A glutamate lies in the middle of the site, its charged side chain flanked by leucine, isoleucine and tyrosine residues on a surface built mostly of strands. It belongs to our target, a DUF4926 domain-containing protein from Eubacteriales, and the binder is an antibody Fv. Every structure here is computed, and every effect on binding comes from calculation rather than experiment.

The target sequence: MYEELQVVKATKNLSDKVKMGCIGTILYVYFEEKRGYEVEFVNDDYETLDILTVGETDIEIVENNMR

The starting binder: VH: QVQLVQSGAEVKKPGSSVKVSCKASGGDFSGYAVGWVRQAPGQGLEWVGSVLPSLGITNYARKFQGRVTITADKSSNIAYMELTSLRFEDTAVYYCARGEGFILLASLKVIQHEMDVWGQGTTVTVSS VL: QSALTQPPSASGSPGQSVTISCTGTYNDIGRHNFVSWYQQHAGKVPKLMIFEVSKRASGVPDRFSGSKSGNTASLTVSGLQAEDEADYYCSSFDSSVRGLVFGGGTKLTVL

A model of the two together, with the target as the first chain:
């Protein structure tokens, strides 16, 4: 279960622009029978690749190795 | 219960500017976004732009980019929309409306995705 | 011109059900769940009825329901009553323009 502003990565290819491992940030959490997420996925230059609604299994938390 | 109270009707000439205010009464904006939606006579609803008053982050519809400025003074609970270089086609009722939103972090734009409390509307007439 | 397509009118008799469609693209209704519906009586301000596709706003009776399939959202009004006669607008987030878009509106007449 994820929260807004968490950094995640795609666990599979989610669109033509968002491939497995692509990094994104959760922008909004849908509170429904199935929890859903609005995620802004970015490239290495922090430019938006896509904005997608995804499910819990489509993403996973990026380990916090950063400061 | 929060109410949104807007400034009064305006009659303007082409090429001039208008600034419409929207005050939260009975509360504050409470972290909601405040959007501006217009409705020309006999026409539908058209989004102009939004602001997140807590952070001052905005977003404008492309049609209005360069002519509109939306601001908020969270200490007074007033949001403003200023539209410049007015044309006859800008004749409309201008509504403010608050609602839930989120921020596109890469571009720093607020996305207001619903509007649950609406102001009474401000009629702006552009006439020569 | 509207980004989302609605029929210009719809009608039904008291007690019947009516469905108003709102058709967009993959970039709005198709891949996001931010569809809202607004009711506007003549001369009045819009009122939020449905948000996030299917959630009813506070105080909205359960005879109003929302759904979507593919790129098309639907508002269904069951048990139609005279006071349901109004204009209805859909809206959605459109990620291709990074903004909010509205449908052109549907005038619902109760016969």
């Amino acid at each position: 279960m994820y929260e807004e502003l968490q950094v995640v990565k795609a666990t599979k290819n989610l669109s033509d622009k968002v491939k497995m491992g692509c990094i994104g940030t959760i922008l909004y959490v849908y509170f429904e029978e199935k929890r859903g997420y609005e995620v802004e996925f970015v490239n290495d230059d922090y430019e938006t690749l896509d904005i997608l609604t995804v499910g819990e299994t489509d993403i996973e938390i990026v380990e916090n190795n950063m400061r | 219960q929060v109410q949104l109270v807007q400034s009064g009707a305006e009659v303007k000439k082409p090429g001039s500017s208008v600034k419409v205010s929207c005050k939260a009464s009975g509360g504050d904006f409470s972290g909601y976004a405040v959007g501006w939606v217009r409705q020309a006579p006999g026409q539908g609803l058209e989004w102009v732009g939004s602001v997140l008053p807590s952070l001052g982050i905005t977003n404008y519809a492309r049609k209005f980019q360069g002519r509109v400025t939306i601001t908020a003074d969270k200490s007074s609970n007033i949001a403003y929309m200023e539209l410049t270089s007015l044309r006859f086609e800008d004749t409309a009722v201008y509504y403010c409306a608050r609602g839930e939103g989120f921020i596109l972090l890469a571009s720093l734009k607020v996305i207001q995705h619903e509007m649950d409390v609406w102001g009474q509307g401000t009629t702006v007439t552009v006439s020569s | 011109q509207s980004a989302l397509t609605q029929p210009p009118s719809a009608s039904g008799s008291p007690g019947q059900s009516v469905t108003i469609s709102c058709t967009g693209t993959y970039n709005d209704i198709g891949r996001h769940n931010f569809v809202s519906w607004y009711q506007q009586h003549a001369g009045k301000v819009p009122k939020l009825m449905i948000f996030e596709v299917s959630k009813r706003a506070s105080g909205v009776p359960d005879r109003f329901s929302g759904s979507k399939s593919g790129n098309t959202a639907s508002l269904t009004v069951s048990g139609l009553q005279a006071e349901d006669e109004a204009d209805y607008y859909c809206s959605s987030f459109d990620s291709s323009v990074r903004g909010l878009v509205f449908g052109g509106g549907t005038k619902l007449t109760v016969l």

Numbering runs sequentially along each chain, without an antibody scheme. Binder residues are marked heavy or light, and all others are the target's. That glutamate is Glu40, which hydrogen-bonds to the backbone of heavy CDR-H3. The starting design is our first lead.

Light Arg31, in CDR-L1, forms a salt bridge with Asp50, touches Leu52 and hydrogen-bonds through its backbone to Thr53. Is binding lost with light Arg31 to Asn? No, it is predicted to improve, and this variant becomes the current lead. The salt bridge goes, the other contacts stay, and heavy Ser107 gains a hydrogen bond to Thr48. Perhaps the bridge does little to repay the cost of immobilising a long, flexible arginine.

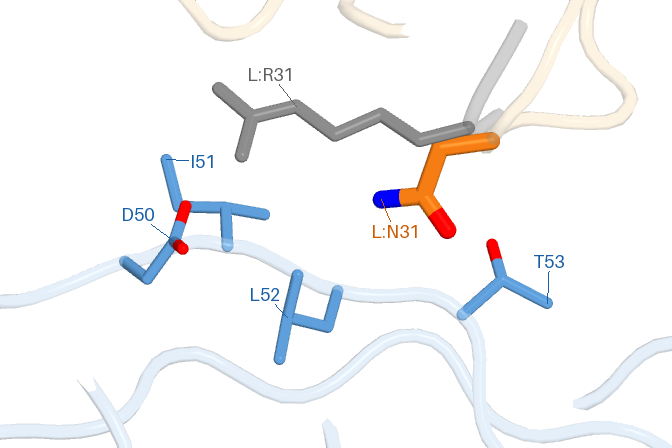
Light Arg31 to Asn beside Asp50, Leu52 and Thr53, with the old side chain gray, the new one orange and target residues blue. In every panel, a dashed line is a polar contact in that particular model; the text goes by what most predictions agree on, which may be fewer bonds.

Heavy Ser107 hydrogen-bonds to Glu40 and Thr48, while light Glu52 bonds to Tyr28 but sits near the like charge of Glu32. Judge heavy Ser107 to Tyr with light Glu52 to Val: does binding drop? Yes, predicted binding drops sharply, and no reliable complex emerges. Tyrosine may crowd the serine's niche and valine cannot bond to Tyr28, so either could be responsible.

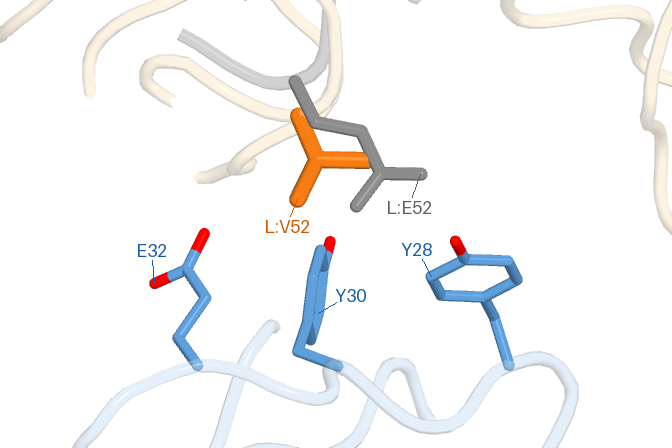
Light Glu52 to Val near Tyr28, Tyr30 and Glu32.

Heavy Leu105 rests on Thr25 and Leu27, its backbone bonded to Glu40, and light Phe34 meets Tyr28, Tyr30 and Glu38. Does heavy Leu105 to Gln with light Phe34 to Tyr favour binding or disfavour it? The prediction disfavours it. The tyrosine adds a hydrogen bond to Tyr30, but the glutamine shifts to Leu5, and heavy Ser107 lets go of Thr48. Lost hydrophobic contact may outweigh the new bond.

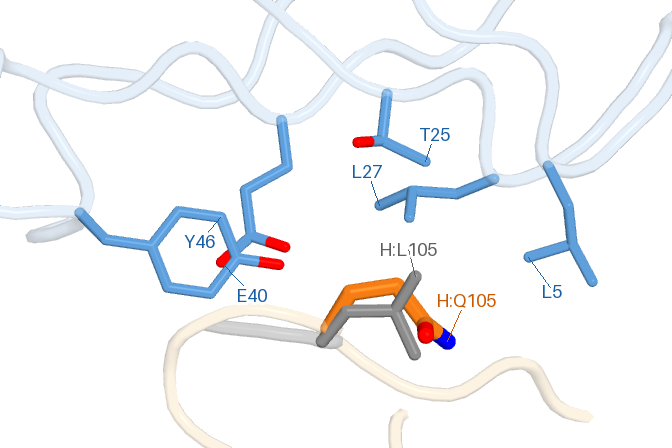
Heavy Leu105 to Gln among Leu5, Thr25, Leu27 and Glu40.

Heavy Ile103 only grazes Leu27, and light Asn33 lies against Tyr30, bonding to it through the backbone. Does heavy Ile103 to Val with light Asn33 to Pro gain or lose affinity? It gains predicted affinity, and both mutations join the lead. The valine stays peripheral, while the proline gives up the backbone bond and contacts Tyr30 and Thr53. Light Asn31 and light His32 gain hydrogen bonds to Thr53, and light Ser54 to Glu32, though some packing on Leu52 and Tyr30 is lost. Proline may brace CDR-L1 in a useful shape, but it is not tested alone.

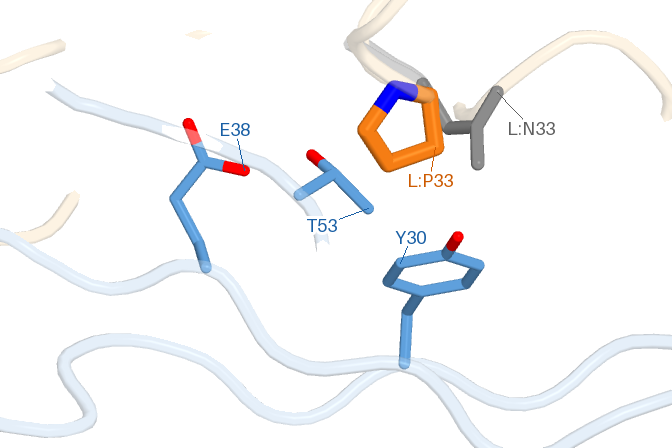
Light Asn33 to Pro beside Tyr30, Glu38 and Thr53.

In CDR-L3, light Ser95 brushes Ile51, and light Arg98 lies along Thr48 and Ile51. If the binder carried light Ser95 to Arg and light Arg98 to Gly, would binding strengthen? No, it is expected to weaken. The new arginine reaches Asp50 and Leu52, but glycine makes no lasting contact, and light His32 leaves Ile51. A salt bridge to Asp50 seems poor compensation for uncovering Ile51.

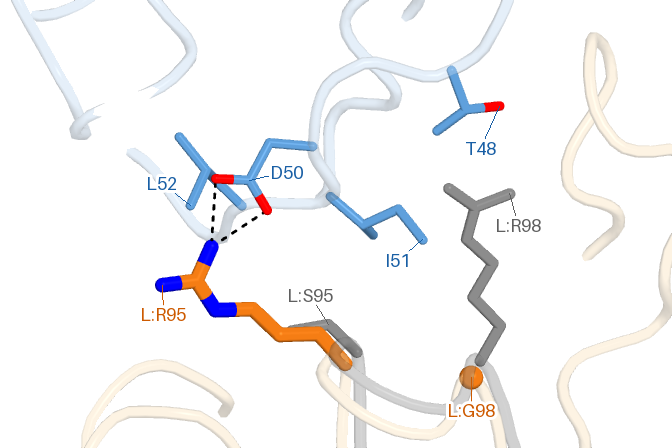
Light Ser95 to Arg and light Arg98 to Gly around Thr48, Asp50, Ile51 and Leu52.

Heavy Val103 skims Leu27, whereas light His32 hydrogen-bonds to Glu38 and Thr53 and touches Ile51 and Leu52. Is binding lost with heavy Val103 to Ser and light His32 to Tyr? Yes, modelled binding declines steeply, leaving no trustworthy pose. The histidine's replacement is the likelier cause, since a longer tyrosine could hardly reproduce the bonds of that compact ring.

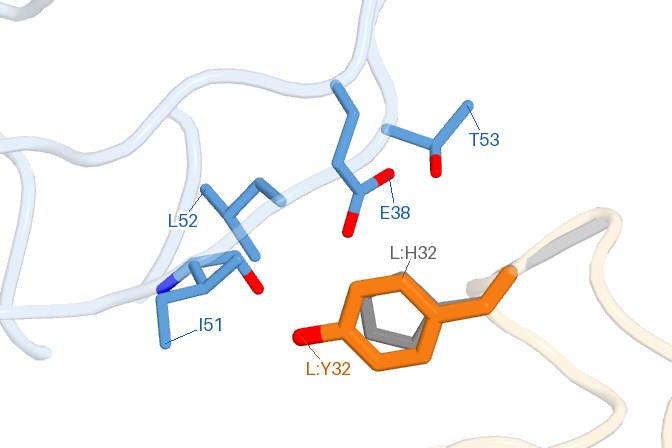
Light His32 to Tyr, laid onto the earlier design's pose, near Glu38, Ile51, Leu52 and Thr53.

Heavy Leu104 nestles against Glu40 and Ile51. Judge heavy Leu104 to Phe: does binding drop? Yes, it falls a long way in the prediction, and the binder cannot be placed with confidence. Both residues are hydrophobic, so shape is the probable trouble: a broad, rigid ring may not fit where a branched chain does.

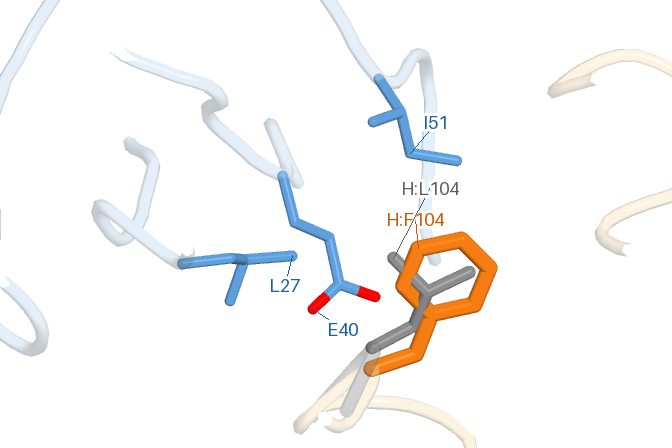
Heavy Leu104 to Phe beside Leu27, Glu40 and Ile51.

Heavy Leu105 covers Leu27, and light Phe93 touches Ile51. Does heavy Leu105 to His with light Phe93 to Leu favour binding or disfavour it? The model strongly disfavours it. The histidine keeps the backbone bond to Glu40 but leaves Leu27, and the leucine merely grazes Glu38. Light Arg98 gains a bond to Thr48, while heavy Ser107 loses one to Glu40 and light Asn31 one to Thr53. Giving up hydrophobic contact on both chains probably loosens the whole fit.

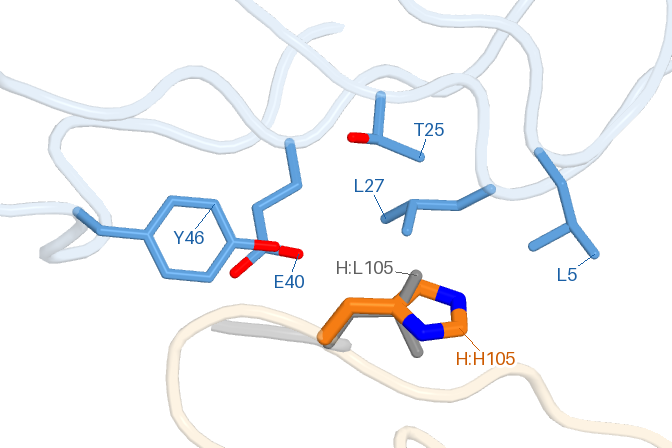
Heavy Leu105 to His among Leu5, Thr25, Leu27 and Glu40.

Heavy Leu104 contacts Glu40 and Ile51, and heavy Ser107 bonds to Glu40 and Thr48. Does heavy Leu104 to Val with heavy Ser107 to Leu gain or lose affinity? It loses computed affinity. Valine keeps the same partners, but the new leucine hardly reaches its own, and light-chain bonds to Thr53 and Glu32 slip. The missing serine hydroxyl is a plausible cause, though the valine may contribute.

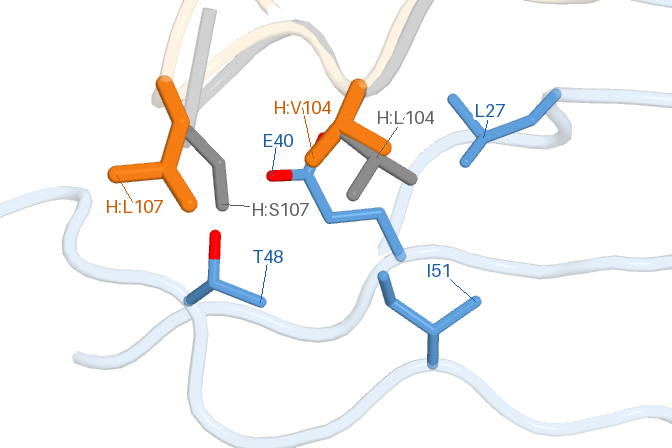
Heavy Leu104 to Val and heavy Ser107 to Leu near Glu40, Thr48 and Ile51.

The lead still has heavy Leu104 against Glu40 and Ile51. If it carried heavy Leu104 to His, would binding strengthen? No, it is predicted to weaken greatly, with no dependable pose. Histidine could in principle bond to a glutamate, yet it fares like phenylalanine, again suggesting a space unsuited to rings.

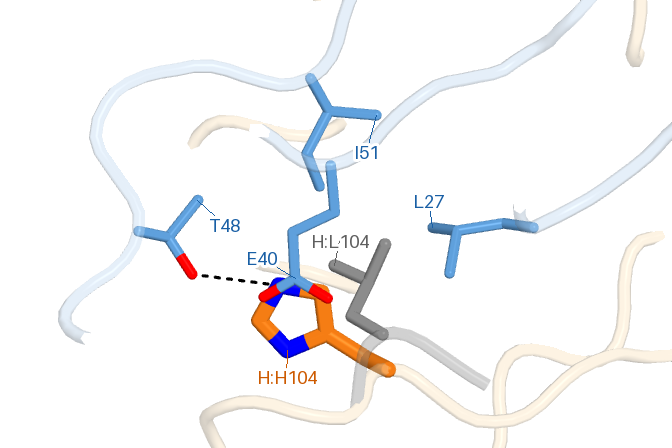
Heavy Leu104 to His beside Leu27, Glu40 and Ile51.

Light Asn31 hydrogen-bonds with Thr53, and light Pro33 sits against Tyr30 and Thr53. Is binding lost with light Asn31 to Tyr and light Pro33 to Val? Yes, the computed decline is large. The tyrosine touches Leu52 and Thr53 and the valine keeps proline's partners, but position 31 no longer hydrogen-bonds to Thr53. Those bonds, proline's rigidity or both probably matter more than added bulk.

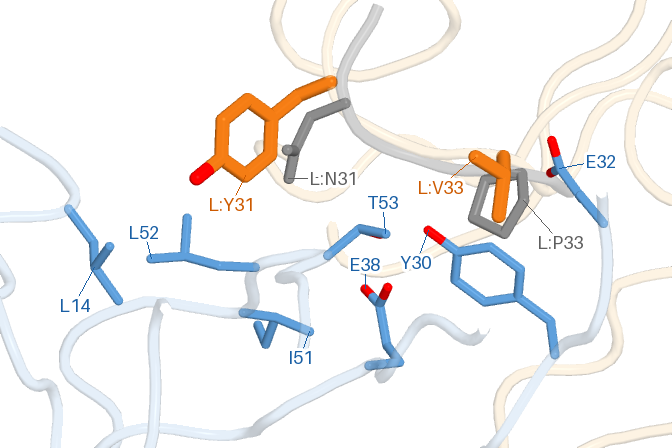
Light Asn31 to Tyr and light Pro33 to Val near Tyr30, Leu52 and Thr53.

Light Phe34 contacts Tyr28 and Glu38, and light Arg98 contacts Thr48 and Ile51. Judge light Phe34 to Ala with light Arg98 to Lys: does binding drop? No, predicted binding climbs, and the lead takes both mutations. Lysine keeps arginine's partners, and alanine touches Tyr30. Light Glu52 now also reaches Tyr30, light Phe93 reaches Glu38, and light Asn31 regains Leu52. Removing the ring may let its neighbours settle closer, though the lysine could share the credit.

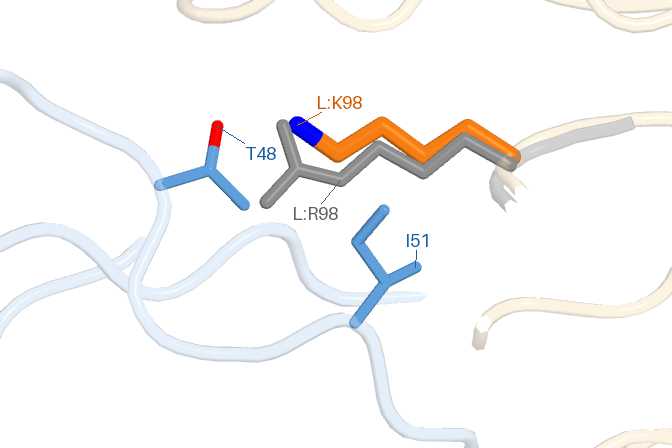
Light Arg98 to Lys beside Thr48 and Ile51.

Heavy Leu105 lies on Leu27, and heavy Ser107 bonds to Glu40 and Thr48. Does heavy Leu105 to His with heavy Ser107 to Glu favour binding or disfavour it? The calculation disfavours it. This time histidine keeps the leucine's contacts, but the glutamate only touches Thr48, and light Lys98 leaves that residue. Replacing a hydrogen-bond donor with a negative charge near Glu40 is the likely cost.

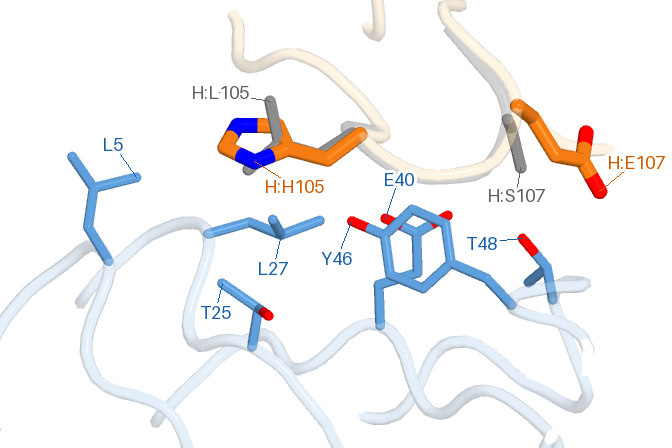
Heavy Leu105 to His and heavy Ser107 to Glu near Leu27, Glu40 and Thr48.

Heavy Asp28, in CDR-H1, has no stable contact with the target. Does heavy Asp28 to Thr gain or lose affinity? Neither; predicted affinity is about the same, and the lead stands. Threonine makes no contact either, so the position appears too remote to matter.

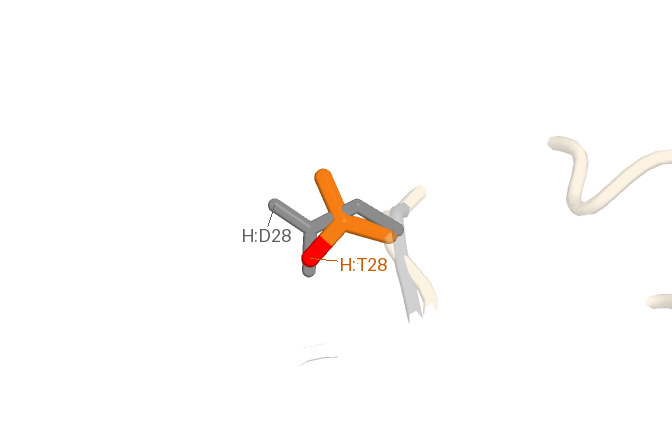
Heavy Asp28 to Thr, with no target residue close enough to draw.

Heavy Phe102 spans Leu27, Tyr28 and Glu38, and light Ser95 touches Ile51. If the binder carried heavy Phe102 to Tyr and light Ser95 to Trp, would binding strengthen? No, it is expected to be far weaker, and no credible complex forms. Both mutations add bulk where the surfaces already meet, so either may cause crowding.

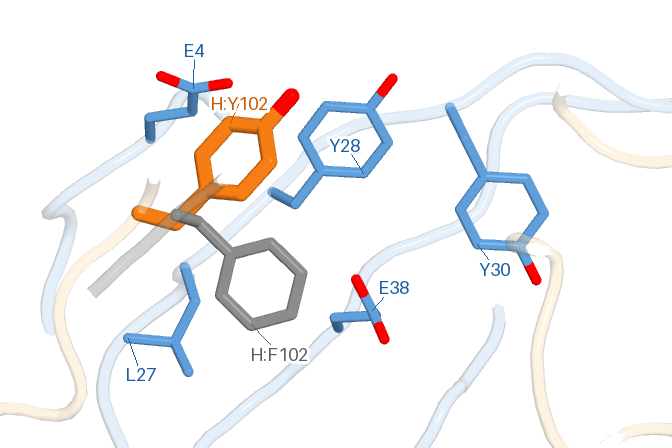
Heavy Phe102 to Tyr among Leu27, Tyr28, Tyr30 and Glu38.

Heavy Phe102 and heavy Leu104 together cover Leu27, Tyr28, Glu38, Glu40 and Ile51. Is binding lost with heavy Phe102 to Thr and heavy Leu104 to Tyr? Yes, modelled binding declines severely, and the pose is uncertain. Threonine removes a broad aromatic surface, while tyrosine puts another ring at 104, which might be enough by itself.

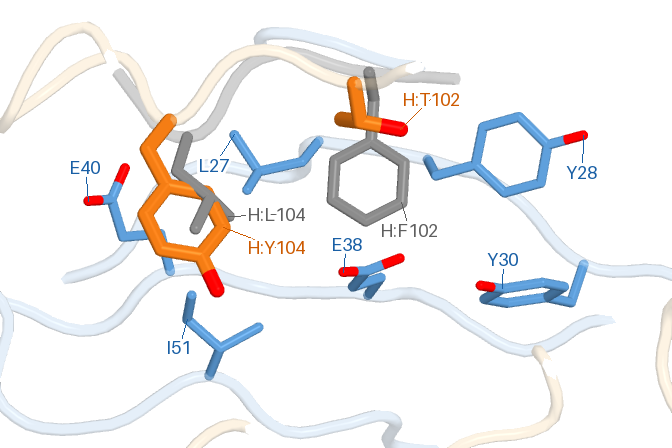
Heavy Phe102 to Thr and heavy Leu104 to Tyr near Leu27, Tyr28, Glu40 and Ile51.

Heavy Val103 makes only glancing contact with Leu27. Judge heavy Val103 to Asn: does binding drop? No, it holds roughly steady in the prediction, and the lead keeps valine. Asparagine grazes Leu27 just as faintly, suggesting that this side chain contributes little.

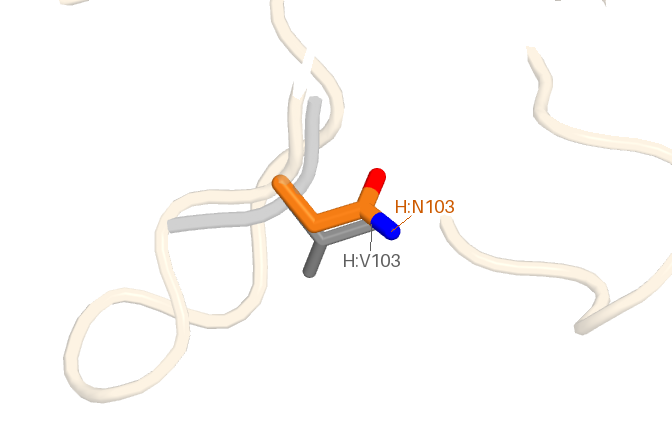
Heavy Val103 to Asn, with no target residue close enough to draw.

The best design overall therefore carries heavy Ile103 to Val and the light-chain mutations Arg31 to Asn, Asn33 to Pro, Phe34 to Ala and Arg98 to Lys. Its interface is confidently modelled, and its predicted binding is far better than at the start.

The final sequence: VH: QVQLVQSGAEVKKPGSSVKVSCKASGGDFSGYAVGWVRQAPGQGLEWVGSVLPSLGITNYARKFQGRVTITADKSSNIAYMELTSLRFEDTAVYYCARGEGFVLLASLKVIQHEMDVWGQGTTVTVSS VL: QSALTQPPSASGSPGQSVTISCTGTYNDIGNHPAVSWYQQHAGKVPKLMIFEVSKRASGVPDRFSGSKSGNTASLTVSGLQAEDEADYYCSSFDSSVKGLVFGGGTKLTVL

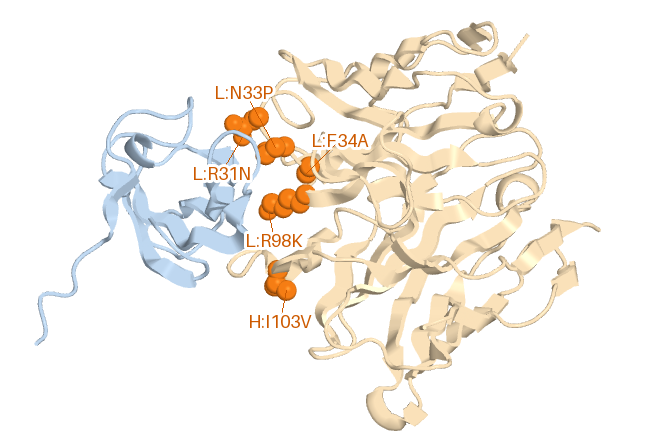
The final complex, with the target pale blue, the binder pale orange and side chains that differ from the start as orange spheres.

What does this target want from a binder? Around Glu40, the predictions favour backbone hydrogen bonds from heavy residues 105 to 107, with a small hydroxyl at 107 that also reaches Thr48. Over Leu27, Tyr28 and Ile51, they favour well-fitted hydrophobic side chains: phenylalanine at heavy 102 and light 93, and leucine at heavy 104 and 105. Along Tyr30, Glu38 and Thr53, they favour a compact light-chain run of Asn31, His32, Pro33 and Ala34. The best design also keeps light Glu52 bonded to Tyr28, light Lys55 paired with Glu32, a small serine at light 95, and a long side chain at light 98 across Thr48 and Ile51.

The predictions argue against rings at heavy 104 and, less directly because those mutations come in pairs, against bulk or negative charge at heavy 107, polar residues at heavy 105 and tyrosine at light 31 or 32. A salt bridge to Asp50 appears dispensable, while heavy 28 and 103 seem to leave some freedom.